Biochemist: What surface of the target does the binder cover?

Structural biologist: It covers a helical face of a Rop-like protein from Bradyrhizobium, rich in glutamate and aspartate, with some hydrophobic and basic side chains among them. None of these antibody Fv designs has been made or tested, so structures and outcomes alike are predictions.

Biochemist: The target sequence is: MSDEDLKHLMNAREALVHKRLTWAQAIASSDAPDNAIRSIVEVQRAIEVVDFAIEELEQAELDEELAEDEEDNS

The starting Fv is: VH: QVQLVESGGGLVQPGGSLRLSCAASGFTFSDAVMSWVRQAPGKGLEWVSAIGISVGFTYYADSVKGRFTISRDNSKNTLYLQMNSLRAEDTAVYYCARLGIGARLRHQPPVWGQGTLVTVSS VL: QSALTQPASVSGSPGQSITISCTGTSSDFGSDTRLSWYQQHPGKAPKLMIYGVRIRPSGVSNRFSGSKSGNTASLTISGLQAGDEADYYCSSYIWRDFRRVFGTGTKVEIK

In silico complex, binder last:
């Protein structure tokens, strides 16, 4: 797993968070916000999927870092 | 060699403004989350602000939100902190830092600049 | 309180072991956080000593060790040497919004 993978996931997350704000503004300013409400729910689900992927990646890398530290100290 | 060099500190009156710069070298600046951390004289470290890899995603400590603006120019490898409405409690050494965002710190350790002093005094 | 709580100072004799505590809330030590320890000598920028609760970066002596139990993290320095006299800060980092919280700082003194 590379630093490039984490960068890609974080970029995707930032884009999704921006999109979520955009839909929230549309909801606040719309007389009939049903499409915006559906869209913000889908964006939130996407954020949660990306967050899970990031946590899995980081836990795997932390485990690798921990194993390397134990070798250096033994 | 990875290096961060801050500039732009100085003496300013309360209510004034100041812009800090941080020149980066030795790494791919556009790939890094960058941060400002400050330390008042005789006091501890306080995180101030961070800016994400995608420009436009910025984060601030509550103590500076609405008064400070972090920005970056990836073409110049430079991080900025625009400080407005300065108060005496903003007096500190301001550090530019690449602190990392993930678990890969053994191979990409944090980098700190040497800091620039901002003094807010009448 | 927005800072992690550390004792103001800890002292020890050369060769002894000392432990610095760092206490926060459950949100400061949740699964989406990363815990680190920094050493700072006067006039210098901080240096990373421990990350991921107990991992040492390359070049940091194995005399430094970290642990965590509940909402309290600990840095232990064994075999105290004059060069260990410095300020020490714990830090908790939330990766989702890049928010960091630093401890109040602990001055380590060699008697």
């Amino acid at each position: 797993m590379s630093d490039e993978d984490l960068k890609h996931l974080m970029n995707a997350r930032e884009a999704l968070v921006h999109k979520r704000l955009t839909w929230a503004q549309a909801i606040a300013s719309s007389d009939a916000p049903d499409n915006a409400i559906r869209s913000i729910v889908e964006v939130q689900r996407a954020i949660e999927v990306v967050d899970f992927a990031i946590e899995e990646l980081e836990q795997a890398e932390l485990d690798e870092e921990l194993a390397e530290d134990e070798e250096d100290n033994s | 060699q990875v290096q961060l060099v801050e500039s732009g500190g100085g003496l300013v009156q309360p209510g004034g403004s100041l812009r800090l710069s941080c020149a980066a070298s030795g790494f791919t600046f556009s790939d890094a989350v960058m941060s400002w951390v400050r330390q008042a004289p005789g006091k501890g470290l306080e995180w101030v602000s961070a800016i994400g890899i995608s420009v436009g995603f910025t984060y601030y400590a509550d103590s500076v939100k609405g008064r400070f603006t972090i920005s970056r120019d990836n073409s110049k490898n430079t991080l900025y902190l625009q400080m407005n409405s300065l108060r005496a409690e903003d007096t500190a050494v301001y550090y530019c830092a690449r602190l990392g965002i993930g678990a890969r710190l053994r191979h990409q350790p944090p980098v700190w600049g040497q800091g620039t002093l901002v003094t807010v005094s009448s | 309180q927005s800072a992690l709580t550390q004792p103001a100072s800890v002292s020890g004799s050369p060769g002894q072991s000392i432990t610095i505590s760092c206490t926060g809330t459950s949100s400061d030590f949740g699964s989406d956080t990363r815990l680190s320890w920094y050493q700072q000598h006067p006039g210098k920028a901080p240096k990373l000593m421990i990350y991921g609760v107990r991992i040492r970066p390359s070049g940091v002596s194995n005399r430094f060790s970290g642990s965590k139990s509940g909402n309290t993290a600990s840095l232990t320095i064994s075999g105290l040497q004059a060069g260990d006299e410095a300020d020490y800060y714990c830090s908790s980092y939330i990766w989702r919004d890049f928010r960091r919280v630093f401890g109040t700082g602990t001055k380590v003194e060699i008697k």

Numbering is sequential along each chain. Binder residues carry VH or VL, and all others are the target's. In the first trial, is the effect of VL F98Y on affinity positive, negative, or null?

Structural biologist: Positive, as predicted. The starting Fv cannot be placed reliably on the target, whereas VL Tyr98, in CDR-L3, rests against Met10 and hydrogen-bonds to Glu14. The added hydroxyl plausibly helps anchor the ring where a hydrophobic patch meets a carboxylate. This design becomes the reference, the best so far, on which further changes are made.

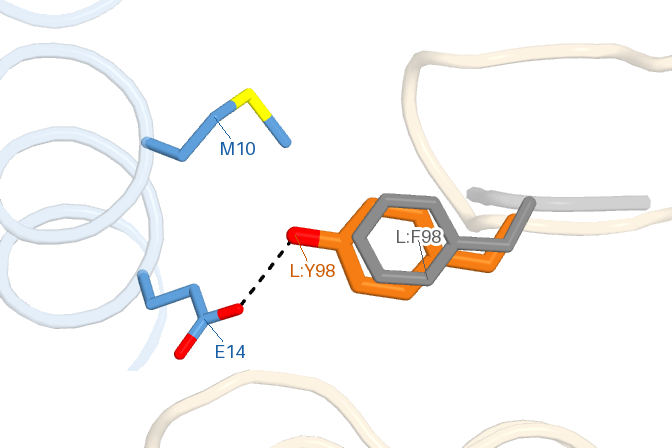
VL F98Y beside Met10 and Glu14, with the old side chain gray, the new one orange and target residues blue. These views use one predicted model apiece and draw its polar contacts as dashes; a bond that most other predictions lack is treated as absent in the text.

Biochemist: Does VH I53W with VL Y51S leave binding unchanged?

Structural biologist: No, predicted binding goes down, so the reference stays. In CDR-H2, VH Ile53 touches Asn11 and makes a backbone hydrogen bond to Glu14. Tryptophan spreads across Lys7, Met10 and Asn11, but that bond disappears, as does one from VH Ser54 to Glu14. Replacing framework VL Tyr51 removes its packing and hydrogen bond with Glu65, and VL Arg54 leaves Leu66. Either change could be responsible.

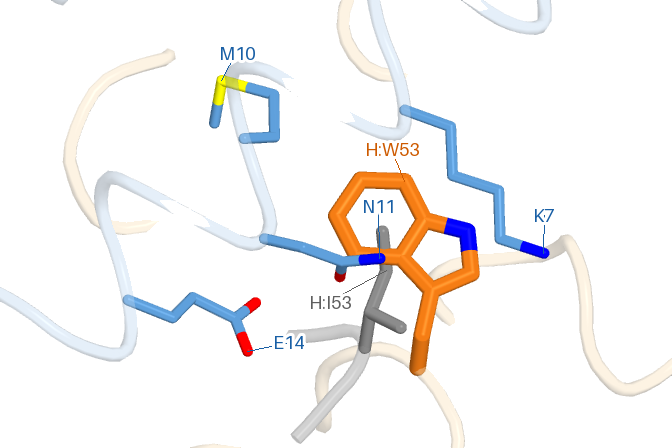
VH I53W with target Lys7, Met10, Asn11 and Glu14.

Biochemist: Is VL S31N with VL R96K harmful or helpful?

Structural biologist: Neither, by the prediction, and neither is kept. VL position 31, in CDR-L1, makes no lasting contact either way. In CDR-L3, VL Lys96 preserves the arginine's salt bridge to Asp51 and backbone hydrogen bond to Arg13, suggesting that either positive side chain serves.

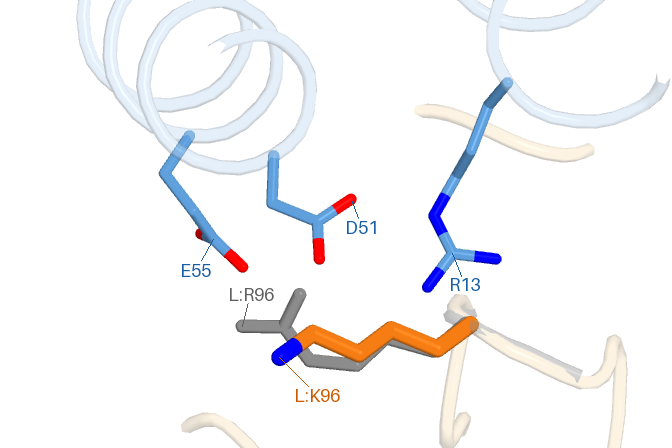
VL R96K with target Arg13, Asp51 and Glu55.

Biochemist: Could you say whether VH G52N with VL R96Y is favourable for binding?

Structural biologist: It is predicted to be strongly unfavourable, and is dropped. In the reference, VH Gly52 grazes Glu14 and VL Arg96 pairs with Asp51. The variant has no dependable placement, so its contacts cannot be read. Crowding in CDR-H2 and loss of the charge pair are both possible causes.

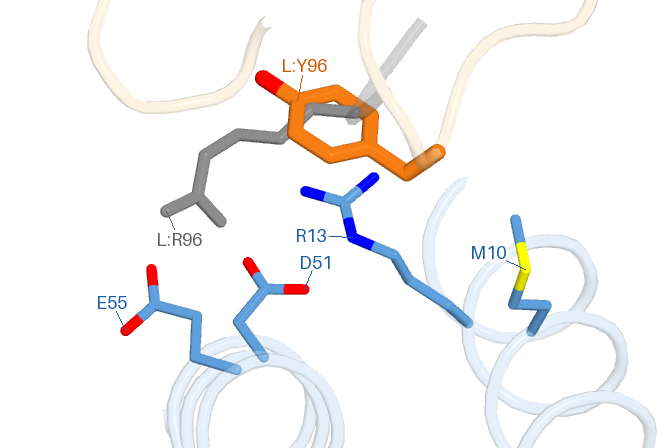
VL R96Y with target Met10, Arg13, Asp51 and Glu55.

Biochemist: True or false: VH R104N with VL R96Y strengthens binding.

Structural biologist: False; modelled binding gets much weaker, and the reference stands. VH Arg104, in CDR-H3, forms salt bridges with Asp3 and Glu61, which asparagine cannot do, and again the Fv finds no reliable position. Suspicion falls on VL R96Y, shared with the previous trial, although neither trial isolates it.

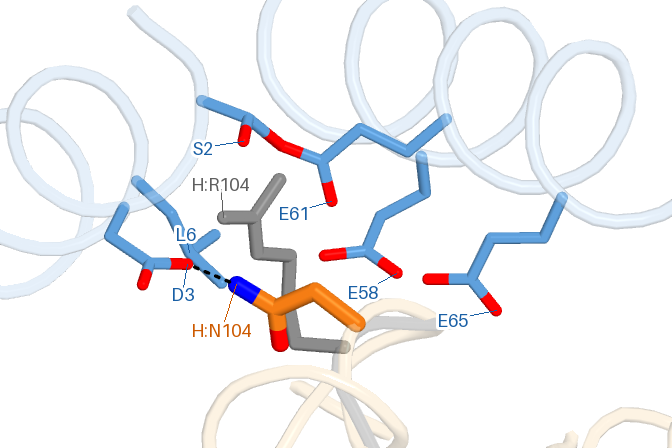
VH R104N with target residues including Asp3, Glu58, Glu61 and Glu65.

Biochemist: Would VL R96N alone be considered an affinity-maturing change?

Structural biologist: No, it erodes predicted affinity, so the arginine stays. Asparagine retains the backbone hydrogen bond to Arg13 but gives up the packing there and the Asp51 salt bridge. CDR-H2 gains contacts with Met10, Glu14 and His18, while CDR-H3 loses bonds to Glu58 and Glu61. Since lysine is tolerated, I infer that a positive charge facing Asp51 matters.

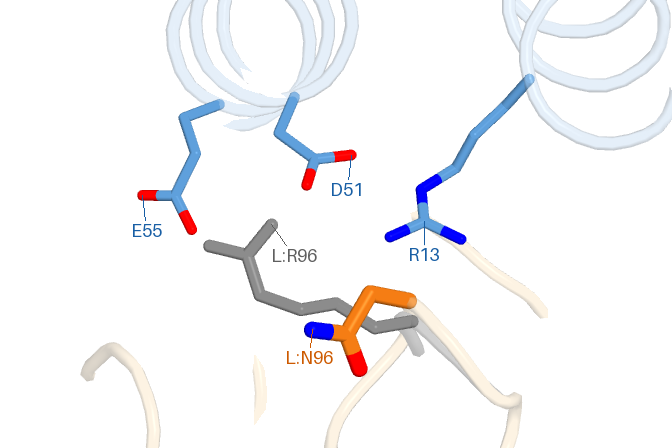
VL R96N with target Arg13, Asp51 and Glu55.

Biochemist: Is the effect of VH F57S with VH A103H positive, negative, or null?

Structural biologist: Null, as computed, so the pair is not adopted. VH Phe57, in CDR-H2, lies against Glu14 and Val17, while serine reaches only Glu14. VH His103 leans on Glu58, replacing the alanine's backbone hydrogen bond there and its contacts with Glu61 and Leu62. The contacts don't explain why these losses cost so little.

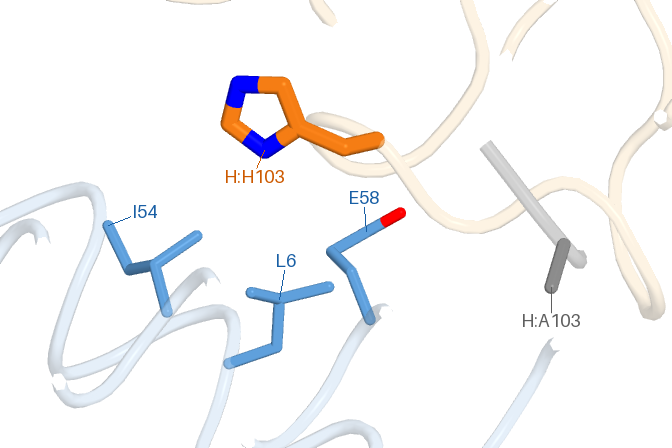
VH A103H with target Leu6, Ile54 and Glu58, the old binder overlaid on the new pose.

Biochemist: Does VH F57V with VL R100H leave binding unchanged?

Structural biologist: No, predicted binding goes up, and this becomes the reference. VH Val57 still touches Glu14 but misses Val17, and VL position 100, in CDR-L3, has no persistent contact before or after. Elsewhere, VH Arg104 gains contact with Glu65 and VL Ile55 leaves Leu62. None of this clearly explains the gain, and neither change can be credited alone.

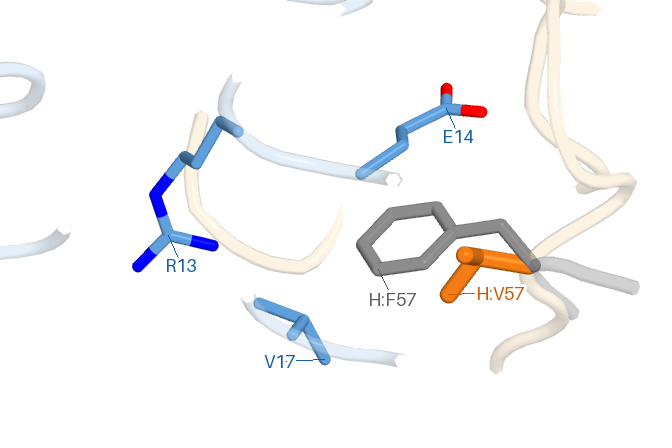
VH F57V with target Arg13, Glu14 and Val17.

Biochemist: Is VH D31L harmful or helpful?

Structural biologist: Very harmful, the model suggests, and it is discarded. VH Asp31, in CDR-H1, forms a salt bridge with Lys7. Leucine touches Lys7 and Asp3 but cannot pair charges. The Fv shifts, and CDR-H3 loses its backbone hydrogen bond to Glu58 and the contacts of VH Arg104 with Glu61 and Glu65. The salt bridge probably helps orient the whole binder.

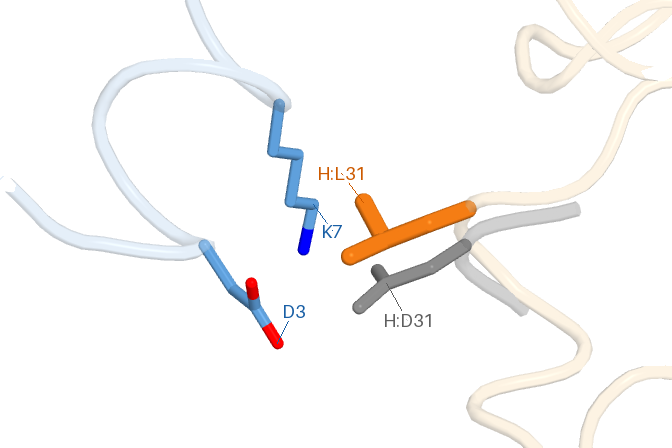
VH D31L with target Asp3 and Lys7, the old binder overlaid on the new pose.

Biochemist: Would you call VH H107K with VL R96K favourable?

Structural biologist: Neutral in the prediction, leaving the reference as it is. VH His107 only brushes Asp3 and Glu65, and lysine there only brushes Asp3. VL Arg96 pairs with Asp51 and Glu55 in this reference. Its replacement keeps Asp51, while VL Arg34 and VL Trp95 pick up bonds to Glu55, perhaps compensating.

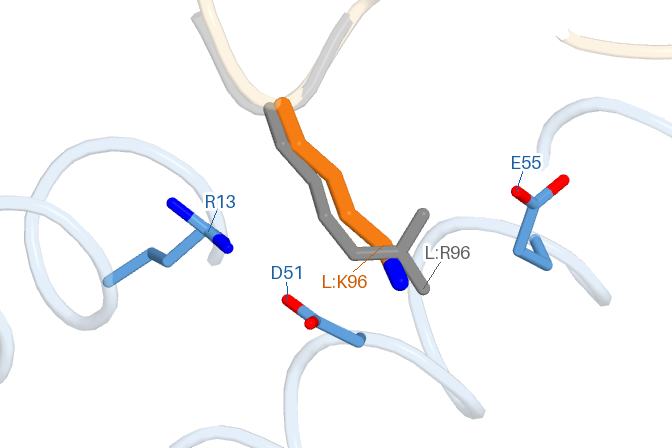
VL R96K near target Arg13, Asp51 and Glu55.

Biochemist: True or false: VH R104G with VL T33K strengthens binding.

Structural biologist: True, computed binding improves, and both enter the reference. In CDR-L1, VL Lys33 keeps the threonine's contact with Leu62 and adds a salt bridge to Glu55, which VL Arg34 also engages. VH Gly104 merely skims the helix, giving up the arginine's packing and its current salt bridge to Glu64. VH Ile101 gains contact with Met10. Positive charge near Glu55 and a more flexible CDR-H3 could each contribute.

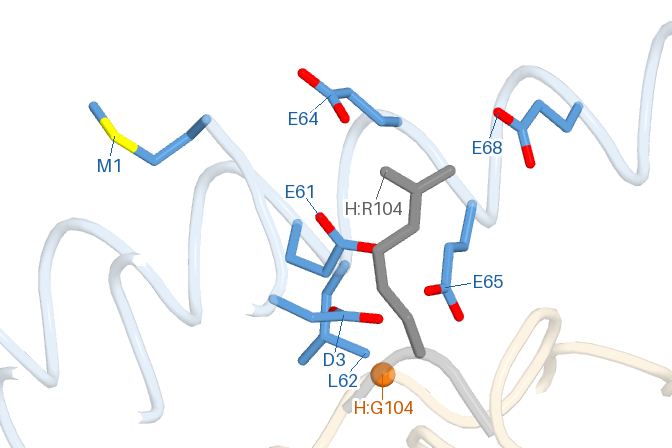
VH R104G with target residues including Glu61, Leu62, Glu64 and Glu65.

Biochemist: Would VL R34D count as affinity-maturing?

Structural biologist: No, it sharply erodes predicted affinity and is rejected. The Glu55 salt bridge disappears, and aspartate finds no stable partner. In CDR-L2, VL Ile55 loses contact with Asp69, and VL Arg56 its backbone hydrogen bond there. This acidic stretch probably repels the new carboxylate.

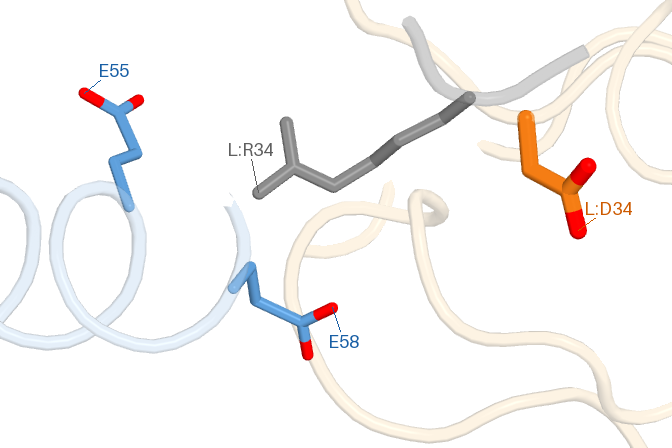
VL R34D with target Glu55 and Glu58.

Biochemist: Is the effect of VL F29I positive, negative, or null?

Structural biologist: Null, as modelled, so the phenylalanine remains. Neither side chain at this CDR-L1 position engages the target consistently, which likely explains the indifference.

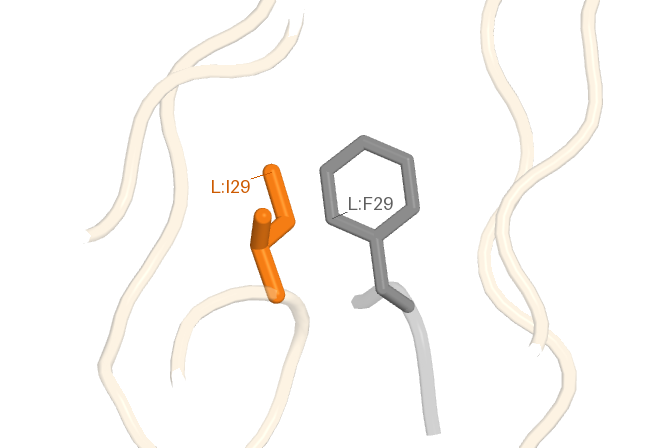
VL F29I, with no target residue close enough to be drawn.

Biochemist: Does VH S54G with VL W95F leave binding unchanged?

Structural biologist: Yes, predicted binding is essentially unchanged, and the reference holds. VL Phe95 still lies against Asp51, Ile54 and Glu55, but lacks the tryptophan's reach to Met10 and Arg13 and its hydrogen bond to Glu55. VH Gly54 loses the serine's side-chain bond to Glu14 while keeping the backbone one. New backbone hydrogen bonds to Glu14 from VH Gly56 and VH Val57 may offset the losses.

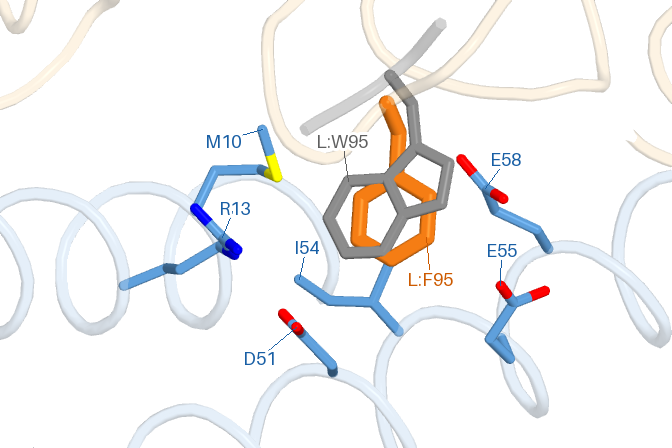
VL W95F with target Met10, Arg13, Asp51, Ile54, Glu55 and Glu58.

Biochemist: Is VH I101D harmful or helpful?

Structural biologist: Neither, going by the prediction, and it is not carried forward. VH Ile101, in CDR-H3, sits against Leu6 and Met10, whereas aspartate hardly reaches Glu58. VH Gly104 gains a backbone hydrogen bond to Glu58, while VL loses contacts with Glu65, Leu66 and Asp69. The contacts don't account for this tolerance.

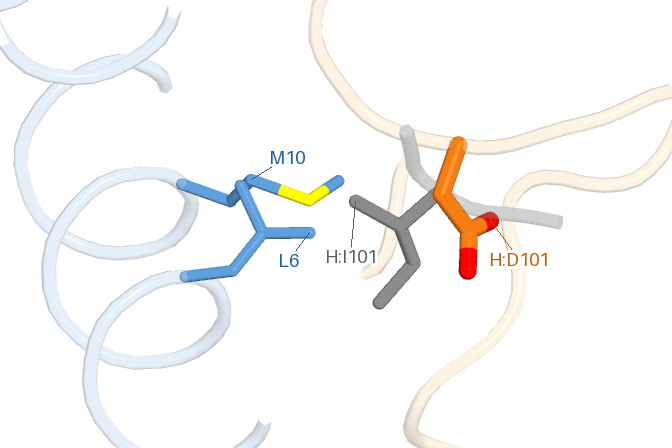
VH I101D with target Leu6 and Met10.

Biochemist: Which design is best overall?

Structural biologist: The one carrying VH F57V and R104G with VL T33K, F98Y and R100H. It is predicted to bind far better than the start, with moderate confidence in its interface.

Its sequence is: VH: QVQLVESGGGLVQPGGSLRLSCAASGFTFSDAVMSWVRQAPGKGLEWVSAIGISVGVTYYADSVKGRFTISRDNSKNTLYLQMNSLRAEDTAVYYCARLGIGAGLRHQPPVWGQGTLVTVSS VL: QSALTQPASVSGSPGQSITISCTGTSSDFGSDKRLSWYQQHPGKAPKLMIYGVRIRPSGVSNRFSGSKSGNTASLTISGLQAGDEADYYCSSYIWRDYRHVFGTGTKVEIK

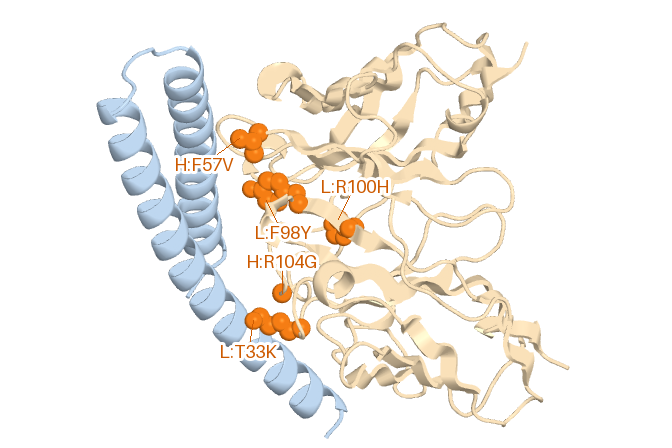
The whole final complex, with the target pale blue, the binder pale orange and side chains that differ from the start as orange spheres.

Biochemist: So what does this target want from a binder?

Structural biologist: The predictions favour locally matched charges: arginine or lysine at VL 96 facing Asp51, basic side chains at VL 33 and VL 34 facing Glu55, and aspartate at VH 31 facing Lys7. They also favour tyrosine at VL 98, spanning Met10 and Glu14. Around these sit an aromatic ring at VL 95, CDR-H2 hydrogen bonds to Glu14, VL Tyr51 at Glu65, and salt bridges from VH Arg106 and VL Arg56 to the acidic end of the helix.

They argue against an acid at VL 34 and against removing the charge at VH 31 or VL 96. Bulk at VH 53 and serine at VL 51 are disfavoured as a pair. Positive charge is not needed everywhere, since the best design sheds the arginines at VH 104 and VL 100, so placement appears to matter more than total charge.